# Editing a minibinder against PACRG-like protein

The target is a PACRG-like protein from Bilateria, possibly one domain of it, and the binder is an 80-residue minibinder.

Target sequence: MKNTSASSGRSAHSAGSGSAGARAASGSSKAKTSSSRESDRAAPAPRRSRPSDVLNPKTVDPFKGGQGSTAFASVYNSGGIPCKLVHGSVKHKLSWTADPDEVEFDPLLVHLAEGIRETVHPYTCVARMGFQGLLACKGANEKALPLLPKLTPPLRAALSHSDSSVFEAGLDALLHLSSAVGTSLNSYLKMLLPSLSKRVLDKKYREKITEVLHHLEQNGGKDSSALIKAKIPTYMSIYF

Starting design: SLSEEEVRRKLFRMVIMQYRKTKELVATPEEVKEVLAHIKDPKKRIEILKKLLQVVKSAGIKNKKMIRFLEELIEYYESQ

Folding the sequences together gives this model.
């Protein structure tokens, strides 16, 4: 079951909510397609002759992605995220369709946080770069502050994730949030630190987790030192 | 003149934070000695370096040059 915060009423702005399952309708296009097939798959595409639309799992067509898409993917594909990935001169970069200094963070920042768990391109990059990008904008402190309760569950989910790249993306997101809201994050560390504590002695993650903890302490001040030590007794403070 | 806390903060930035940004140790023994000169008690200088080495090890930093760099500084002050 997906997070309850995802798209609870958002997709209603597009007319598609009631008809998502209507794709069984597949019109007059049962025709042969080129390749078709098969792969423990769900039903195929509507145009080509094959057996109905239970089909071709290979496609990530936004209009057919209801079964394989995440809540973030659905919001992105519906145009609910005002940025997209474009190729830049050196590497991918984000292109904003609305001025990021002017956008409202509620619910956009929460949607981006929910997308931290994405592992499928371009959702992976859009969510992670978008989250960082908004938190780096003017007034991000004030705009993110009231959302901290809503940001905590998706961040905890990323930090609890078994996929290493998702966990590390959760660490990066936590760092960016800490930099934006400073000491205001301290009240939420009790809910976030246990996920770091679980892996802090694992050689794979120890250096990265400790780096994040040092930044959390730097941004959270002395009050955060006690909170971190309470949850992670092996932590050596930056105030050594 | 820097306080003891300011010295510790500066050494942390020079050694650990800089390493994290560049993956290289760019601090020199002379720069560290210059910062430690603000601490008049020789035993305190050694204590600060030993604690900084503990922070490096607890952080999982396995860079041998950094560890040896701090160990040699500790040996230097212990021989004074």
């Amino acid at each position: 079951m997906k997070n309850t915060s995802a798209s609870s009423g958002r997709s209603a702005h597009s007319a598609g909510s009631g008809s998502a399952g209507a794709r069984a309708a597949s019109g007059s296009s049962k025709a042969k397609t080129s390749s078709s097939r098969e792969s423990d798959r769900a039903a195929p595409a509507p145009r080509r002759s094959r057996p109905s639309d239970v089909l071709n799992p290979k496609t990530v067509d936004p209009f057919k992605g209801g079964q394989g898409s995440t809540a973030f993917a659905s919001v992105y594909n519906s145009g609910g995220i005002p940025c997209k990935l474009v190729h830049g001169s050196v590497k991918h970069k984000l292109s904003w369709t609305a001025d990021p200094d002017e956008v409202e963070f509620d619910p956009l920042l929460v949607h981006l946080a929910e997308g931290i768990r994405e592992t499928v391109h371009p959702y992976t990059c859009v969510a992670r770069m978008g989250f960082q990008g908004l938190l780096a904008c003017k007034g991000a402190n004030e705009k993110a502050l009231p959302l901290l309760p809503k940001l905590t569950p998706p961040l905890r989910a990323a930090l609890s994730h078994s996929d290493s790249s998702v966990f590390e993306a959760g660490l990066d997101a936590l760092l960016h949030l800490s930099s934006a809201v400073g000491t205001s994050l301290n009240s939420y560390l009790k809910m976030l630190l246990p996920s770091l504590s679980k892996r802090v002695l694992d050689k794979k993650y120890r250096e990265k987790i400790t780096e994040v903890l040092h930044h959390l302490e730097q941004n959270g001040g002395k009050d955060s030192s006690a909170l971190i030590k309470a949850k992670i007794p092996t932590y050596m403070s930056i105030y050594f | 003149s820097l306080s003891e806390e300011e010295v510790r903060r500066k050494l942390f930035r020079m050694v650990i934070m800089q390493y994290r940004k560049t993956k290289e140790l760019v601090a020199t023994p002379e720069e560290v000695k210059e910062v430690l000169a603000h601490i008049k008690d020789p035993k305190k200088r050694i204590e600060i370096l030993k604690k900084l080495l503990q922070v490096v090890k607890s952080a999982g930093i396995k860079n041998k040059k950094m560890i040896r760099f701090l160990e040699e500084l500790i040996e230097y002050y212990e021989s004074q």

The binder meets the target with helices 1 and 3. On helix 1, Arg8 and Arg9 lie against target Phe240 and Tyr239, respectively, and Phe12 touches His214, Ile238 and Phe240. Further along, Met17 meets target His215, while Arg20 rests against Glu211 and His214 and hydrogen-bonds to the latter.

On helix 3, Lys51, Leu52 and Val55 gather around target Phe240. Val55 and Ser58 touch target Met236, the Ser58 backbone hydrogen-bonds to Arg206, and Ala59 sits against Thr210.

All structures and outcomes here are computed predictions, with no measured affinities behind them. Each mutant is made from the best design so far, called the working design, and compared with it.

## Mutant 1: R20K

R20K vs. the working design: predicted to be much weaker. Binder Arg20 lies along target Glu211 and His214, hydrogen-bonding to the histidine. With lysine, the model cannot place the binder reliably. The positive charge is retained, so the reach and hydrogen-bonding geometry of arginine's flat guanidinium group probably matter.

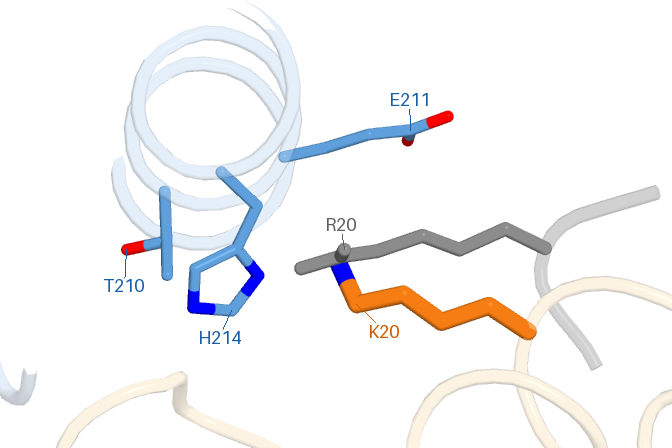
R20K near target Thr210, Glu211 and His214, with the old side chain gray, the new one orange and target residues blue. Each close-up shows one of several predicted models, with close polar atoms joined by dashes; only those that persist from model to model count as bonds in the text.

## Mutant 2: S58N

The predicted verdict on S58N is an improved binder. Like serine, binder Asn58 touches target Met236 and hydrogen-bonds through its backbone to Arg206. It also adds hydrogen bonds to the backbone of target Thr234 and Met236. The longer amide side chain seems to reach exposed peptide groups in this loop that serine cannot. S58N enters the working design.

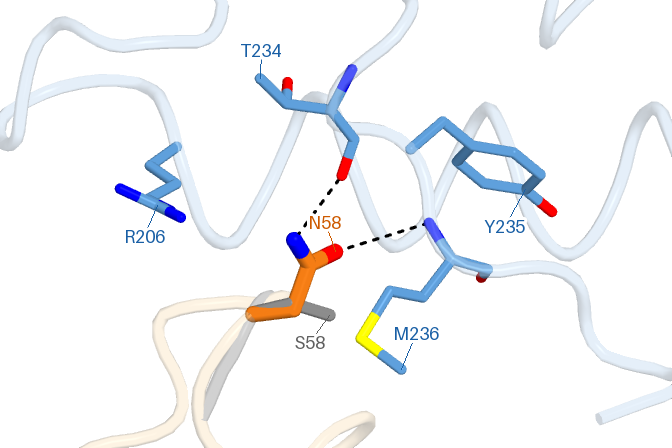
S58N near target Arg206, Thr234, Tyr235 and Met236, with the old binder laid onto the new pose.

## Mutant 3: K51P

With K51P, the modelled interaction loses much of the working design's strength. Binder Lys51 lies against the target's Phe240 ring, whereas the proline mutant has no dependable pose. Proline removes that long side chain and lacks the backbone NH a helix needs, so it may also distort helix 3.

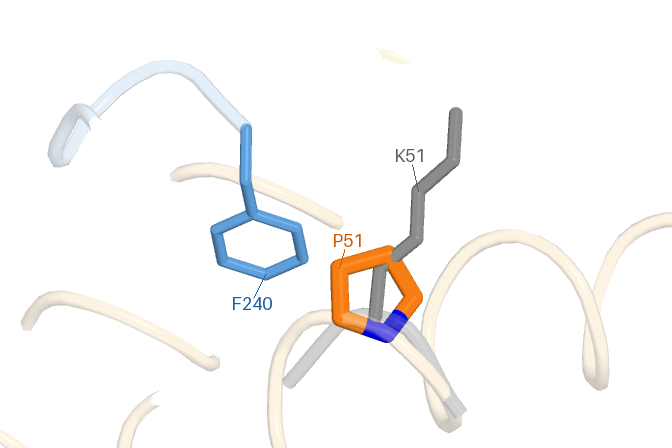
K51P near target Phe240, with the mutant laid onto the earlier design's pose.

## Mutant 4: E24R

E24R is predicted to be equivalent to the working design. Neither glutamate nor arginine at this binder loop position keeps a steady hold on the target, which probably explains why reversing the charge matters so little. Elsewhere, binder Arg9 loses contact with target Tyr239 at no evident cost. The edit is not kept.

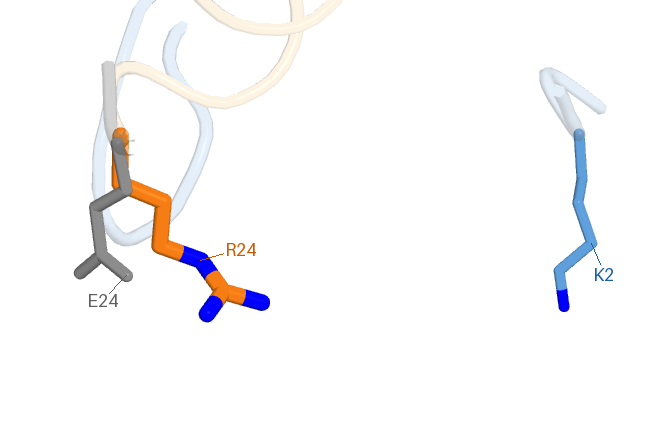
E24R with target Lys2.

## Mutant 5: A59G

The computed verdict on A59G is a severely impaired binder. The methyl group of binder Ala59 sits against target Thr210, while glycine only grazes Arg206, Glu207 and Thr210. Binder Arg20 also loses its packing against target His214, although Met17 gains contact there and Lys23 forms a salt bridge with target Glu211. Losing the methyl plausibly loosens both the fit and the helix.

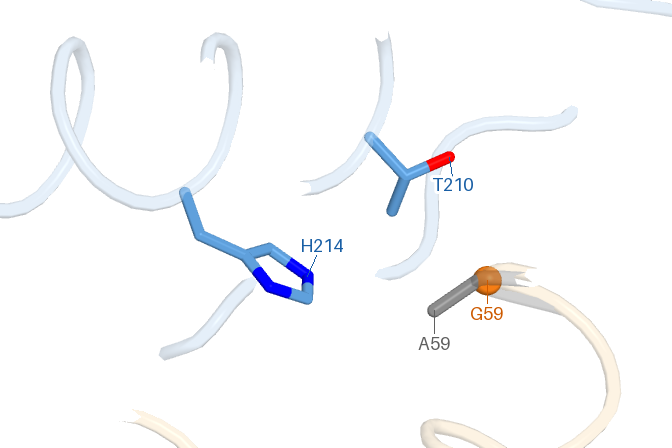
A59G near target Thr210 and His214.

## Mutant 6: Q54Y

The interaction made by Q54Y is expected to lose considerable strength. In the working design, binder Gln54 rests against target Met236. Tyrosine leaves the binder without a trustworthy placement. A rigid ring may not fit where flexible glutamine does, though no contacts are available to confirm this.

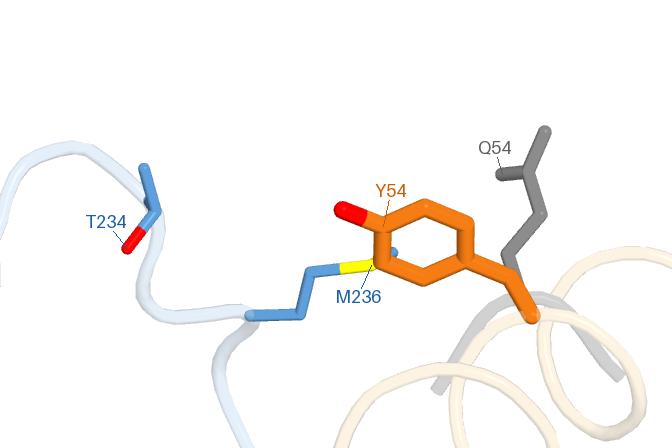
Q54Y near target Thr234 and Met236, with the mutant laid onto the earlier design's pose.

## Mutant 7: Q18N

Q18N vs. the working design: equivalent in the prediction. Binder position 18 belongs to helix 1 but makes no lasting target contact with either residue. Shortening the amide side chain by one carbon apparently leaves the interface undisturbed. Gln18 stays.

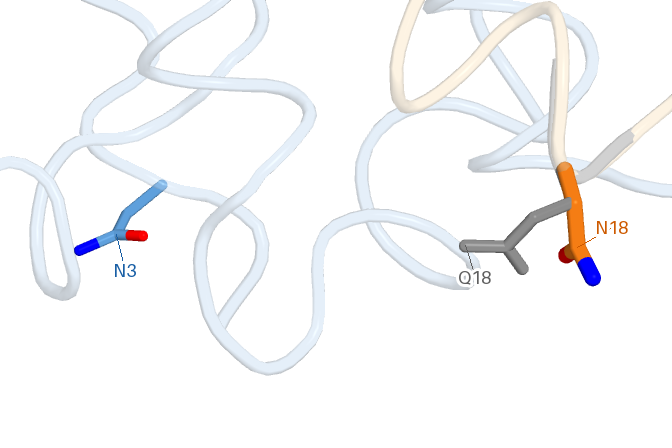
Q18N with target Asn3.

## Mutant 8: A59S

The predicted verdict on A59S is an impaired binder, though less severely than with glycine. Binder Ser59 touches target Thr210 just as alanine does, so the contacts alone do not explain the loss. The hydroxyl may be poorly satisfied in a spot suited to a methyl, and serine is also less favorable in helices.

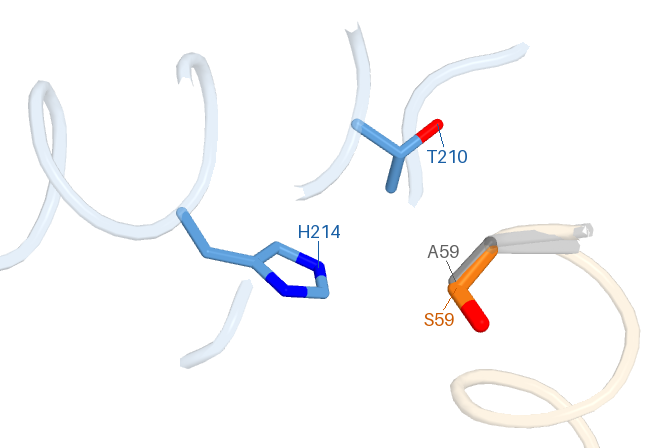
A59S near target Thr210 and His214.

## Mutant 9: R20A

With R20A, the modelled interaction loses a great deal of strength. Binder Ala20 still touches target Glu211, but both the packing and the hydrogen bond to His214 disappear, along with the positive charge. Taken with R20K, this suggests that the position needs arginine's combination of length, charge and hydrogen-bond donors.

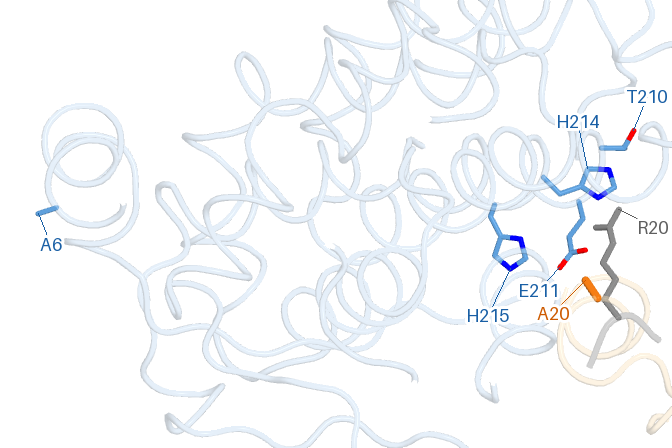
R20A with target Ala6, Thr210, Glu211, His214 and His215.

## Mutant 10: R9H

R9H is predicted to bind more strongly than the working design. Binder Arg9 touches target Ile238 and Tyr239 and hydrogen-bonds to the Ile238 backbone. Histidine keeps both contacts but gives up the bond.

Its neighbors gain: binder Glu5 and Arg8 now lie against target Tyr239, and Arg8 hydrogen-bonds to that residue's backbone. The compact ring may let this part of helix 1 settle more closely against the target's tail. R9H joins S58N in the working design.

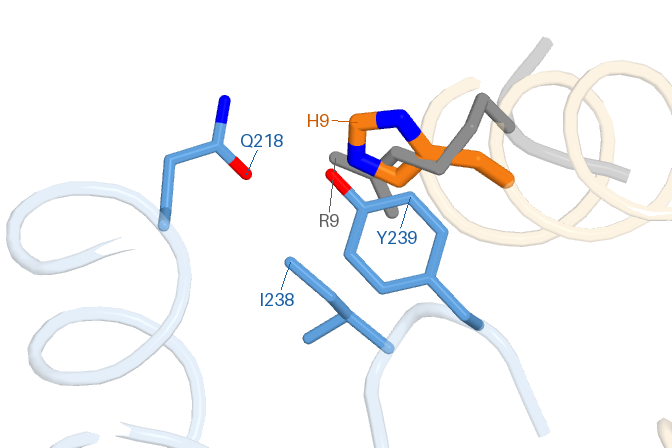
R9H near target Gln218, Ile238 and Tyr239.

## Mutant 11: A59Q

The computed verdict on A59Q is a badly impaired binder. Binder Gln59 keeps alanine's contact with target Thr210 and adds a hydrogen bond to it, but neighboring Asn58 loses its bond to the target's Thr234 backbone. The larger side chain probably crowds a close-fitting spot, costing more than its new bond returns.

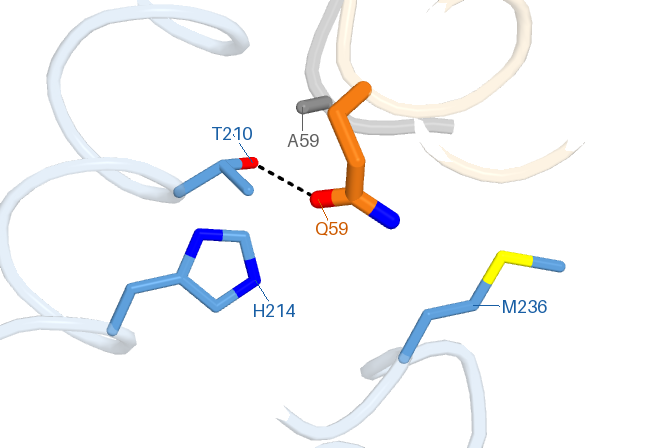
A59Q near target Thr210, His214 and Met236.

## Mutant 12: R8A

The interaction made by R8A is predicted to lose much of its strength. Binder Arg8 spans target Tyr239 and Phe240 and hydrogen-bonds to the Tyr239 backbone, while alanine retains only the Phe240 contact. Binder Phe12 also comes away from Phe240. Asn58 gains a bond to the target's Met236 backbone, but this apparently cannot offset the looser grip on the tail.

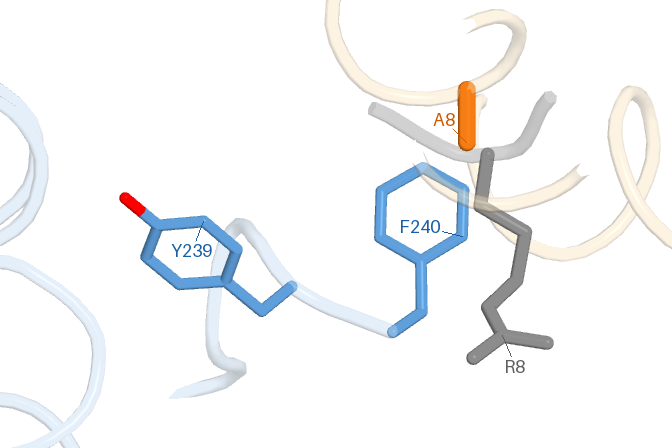
R8A near target Tyr239 and Phe240.

## Mutant 13: F12M

F12M vs. the working design: expected to be far weaker. Binder Met12 touches the same target residues as phenylalanine, namely His214, Ile238 and Phe240. Around it, however, binder Glu5 and Arg8 let go of target Tyr239, and Arg8 moves its hydrogen bond to the Phe240 backbone.

New contacts from binder Met17 to target His214 and from Lys23 to Glu211 do not compensate. A rigid aromatic ring likely fills this site and positions helix 1 better than a flexible chain does.

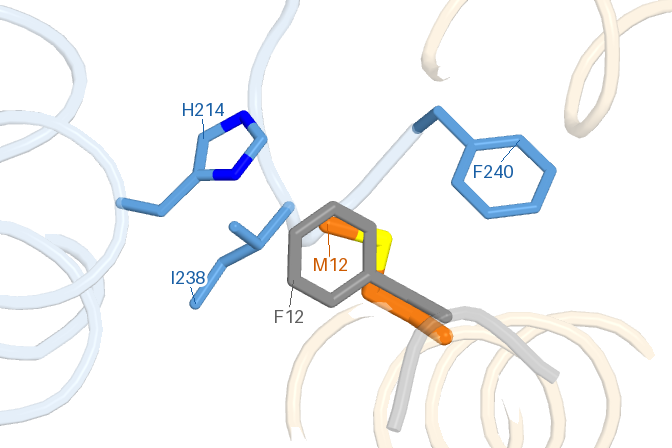
F12M among target His214, Ile238 and Phe240.

## Mutant 14: G60H

The predicted verdict on G60H is a greatly impaired binder. Gly60, in the binder loop after helix 3, only brushes target Arg206 and Glu207. Histidine makes fuller contact with both, and binder Asn58 gains a bond to the target's Met236 backbone. Yet binder Glu5 and Arg8 lose their hold on target Tyr239. The added bulk may tilt the binder, or the turn may need backbone angles that glycine adopts most easily.

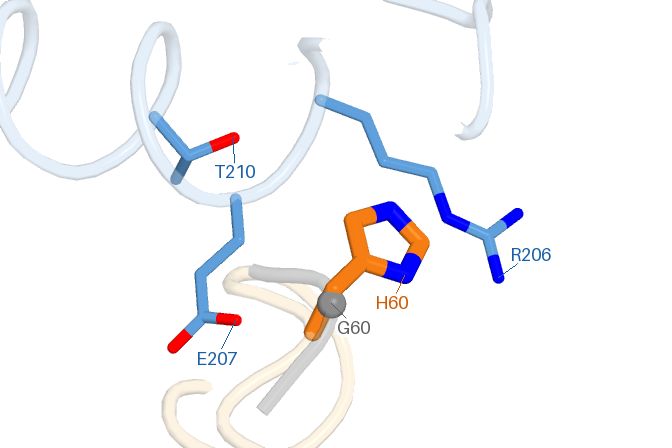
G60H near target Arg206, Glu207 and Thr210.

## Mutant 15: A59Y

With A59Y, the computed interaction loses strength sharply. Binder Tyr59 reaches beyond target Thr210 to His214, Tyr235 and Met236, and hydrogen-bonds to the backbone of Thr234 and Met236. As with glutamine, binder Asn58 loses its own bond to Thr234. The ring seems to compete with its neighbor, and the wider contact does not translate into a better predicted fit.

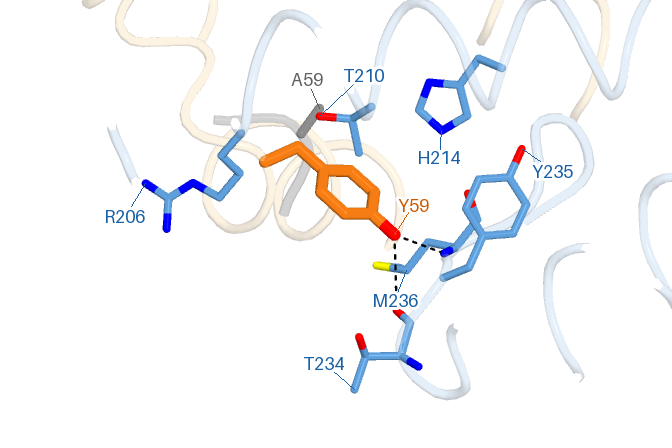
A59Y among target Arg206, Thr210, His214, Thr234, Tyr235 and Met236.

## Mutant 16: P42K

P42K is modelled as equivalent to the working design. Binder position 42, at the start of helix 3, has no persistent target contact as proline or as lysine. Its distance from the interface probably makes the added charge and flexibility unimportant. Pro42 stays.

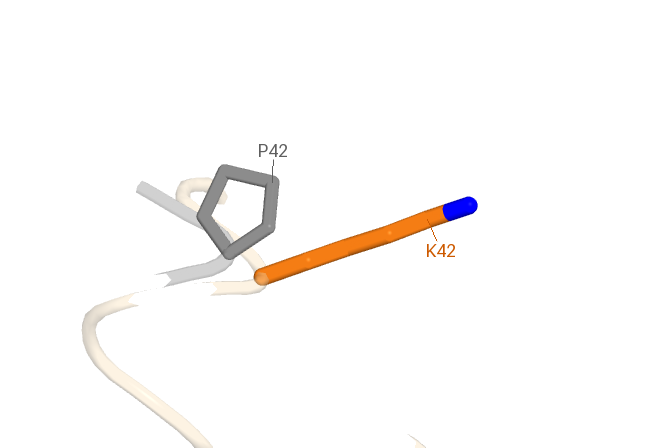
P42K, with no target residue close enough to be drawn.

## Mutant 17: Y19R

The predicted verdict on Y19R is an impaired binder. Tyrosine and arginine at binder position 19 both merely skim target Glu207, and no salt bridge forms despite the opposite charges. Binder Arg8 also loses its packing against target Tyr239. The local contacts explain little, although the tyrosine may help support the binder's own fold.

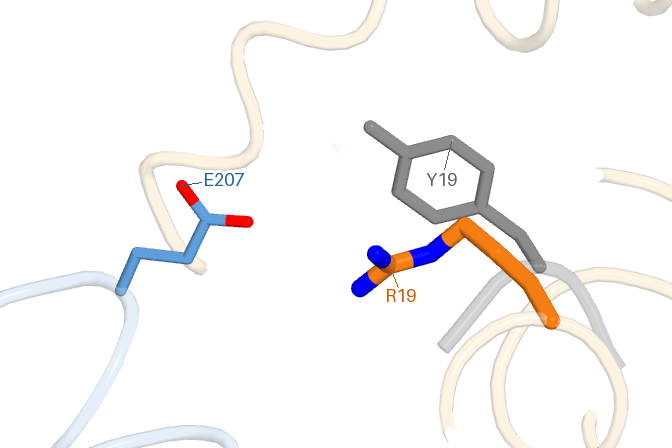
Y19R near target Glu207.

## Mutant 18: R8M

The interaction made by R8M is expected to lose much of the working design's strength. Like alanine, binder Met8 keeps target Phe240 but loses arginine's contact and hydrogen bond with Tyr239. Binder Phe12, Leu52 and Val55 all come away from Phe240, while His9 gains a bond to the target's Ile238 backbone. A long nonpolar chain appears insufficient: arginine's polar tip may hold the tail where the other residues can enclose it.

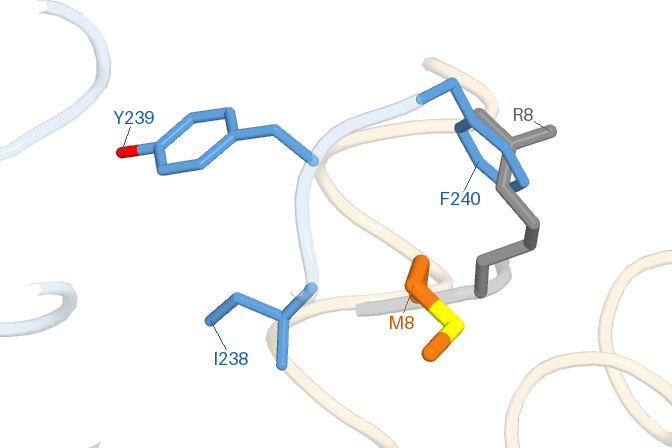
R8M near target Ile238, Tyr239 and Phe240.

## The final design

The best design carries R9H/S58N. It is predicted to bind far better than the starting design, and its interface is modelled with confidence.

Final sequence: SLSEEEVRHKLFRMVIMQYRKTKELVATPEEVKEVLAHIKDPKKRIEILKKLLQVVKNAGIKNKKMIRFLEELIEYYESQ

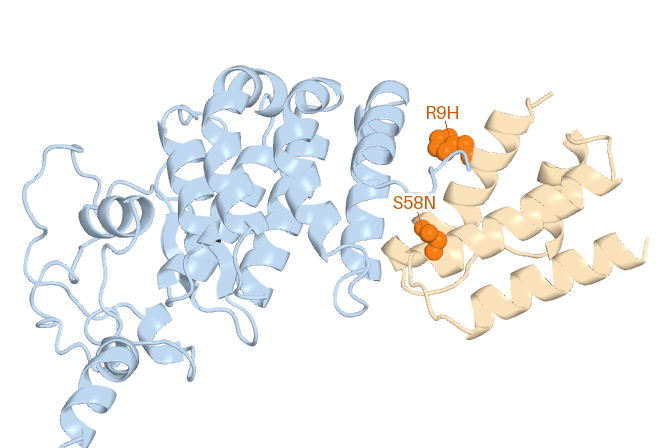
The whole final complex, with the target pale blue, the binder pale orange and the side chains changed by R9H/S58N as orange spheres.

## What this target wants from a binder

At the target's tail, the predictions favor enclosing Phe240 with binder Arg8, Phe12, Ile48, Lys51, Leu52 and Val55. Position 12 does better with an aromatic ring than with methionine. Position 8 favors arginine, which can also hydrogen-bond to the target's Tyr239 backbone. A compact histidine at position 9 suits target Ile238 and Tyr239, while binder Glu5 touches Tyr239 and forms a salt bridge with Lys222.

Along the target's helix, the predictions favor binder Arg20 against Glu211 and His214, and the small nonpolar Ala59 against Thr210, followed by glycine at position 60. At the target's Thr234–Met236 loop, they favor Asn58 for bonding to the backbone, with Gln54 beside Met236.

They disfavor shrinking, enlarging or adding polarity to binder Ala59, and replacing Arg8 or Arg20 with residues that mimic only their length or charge. Proline at 51, bulky rings at 54 or 60, and arginine at 19 also fare poorly. The edits tried at 18, 24 and 42 make little predicted difference. Extra contacts at one position are a poor guide unless the rest of the interface holds.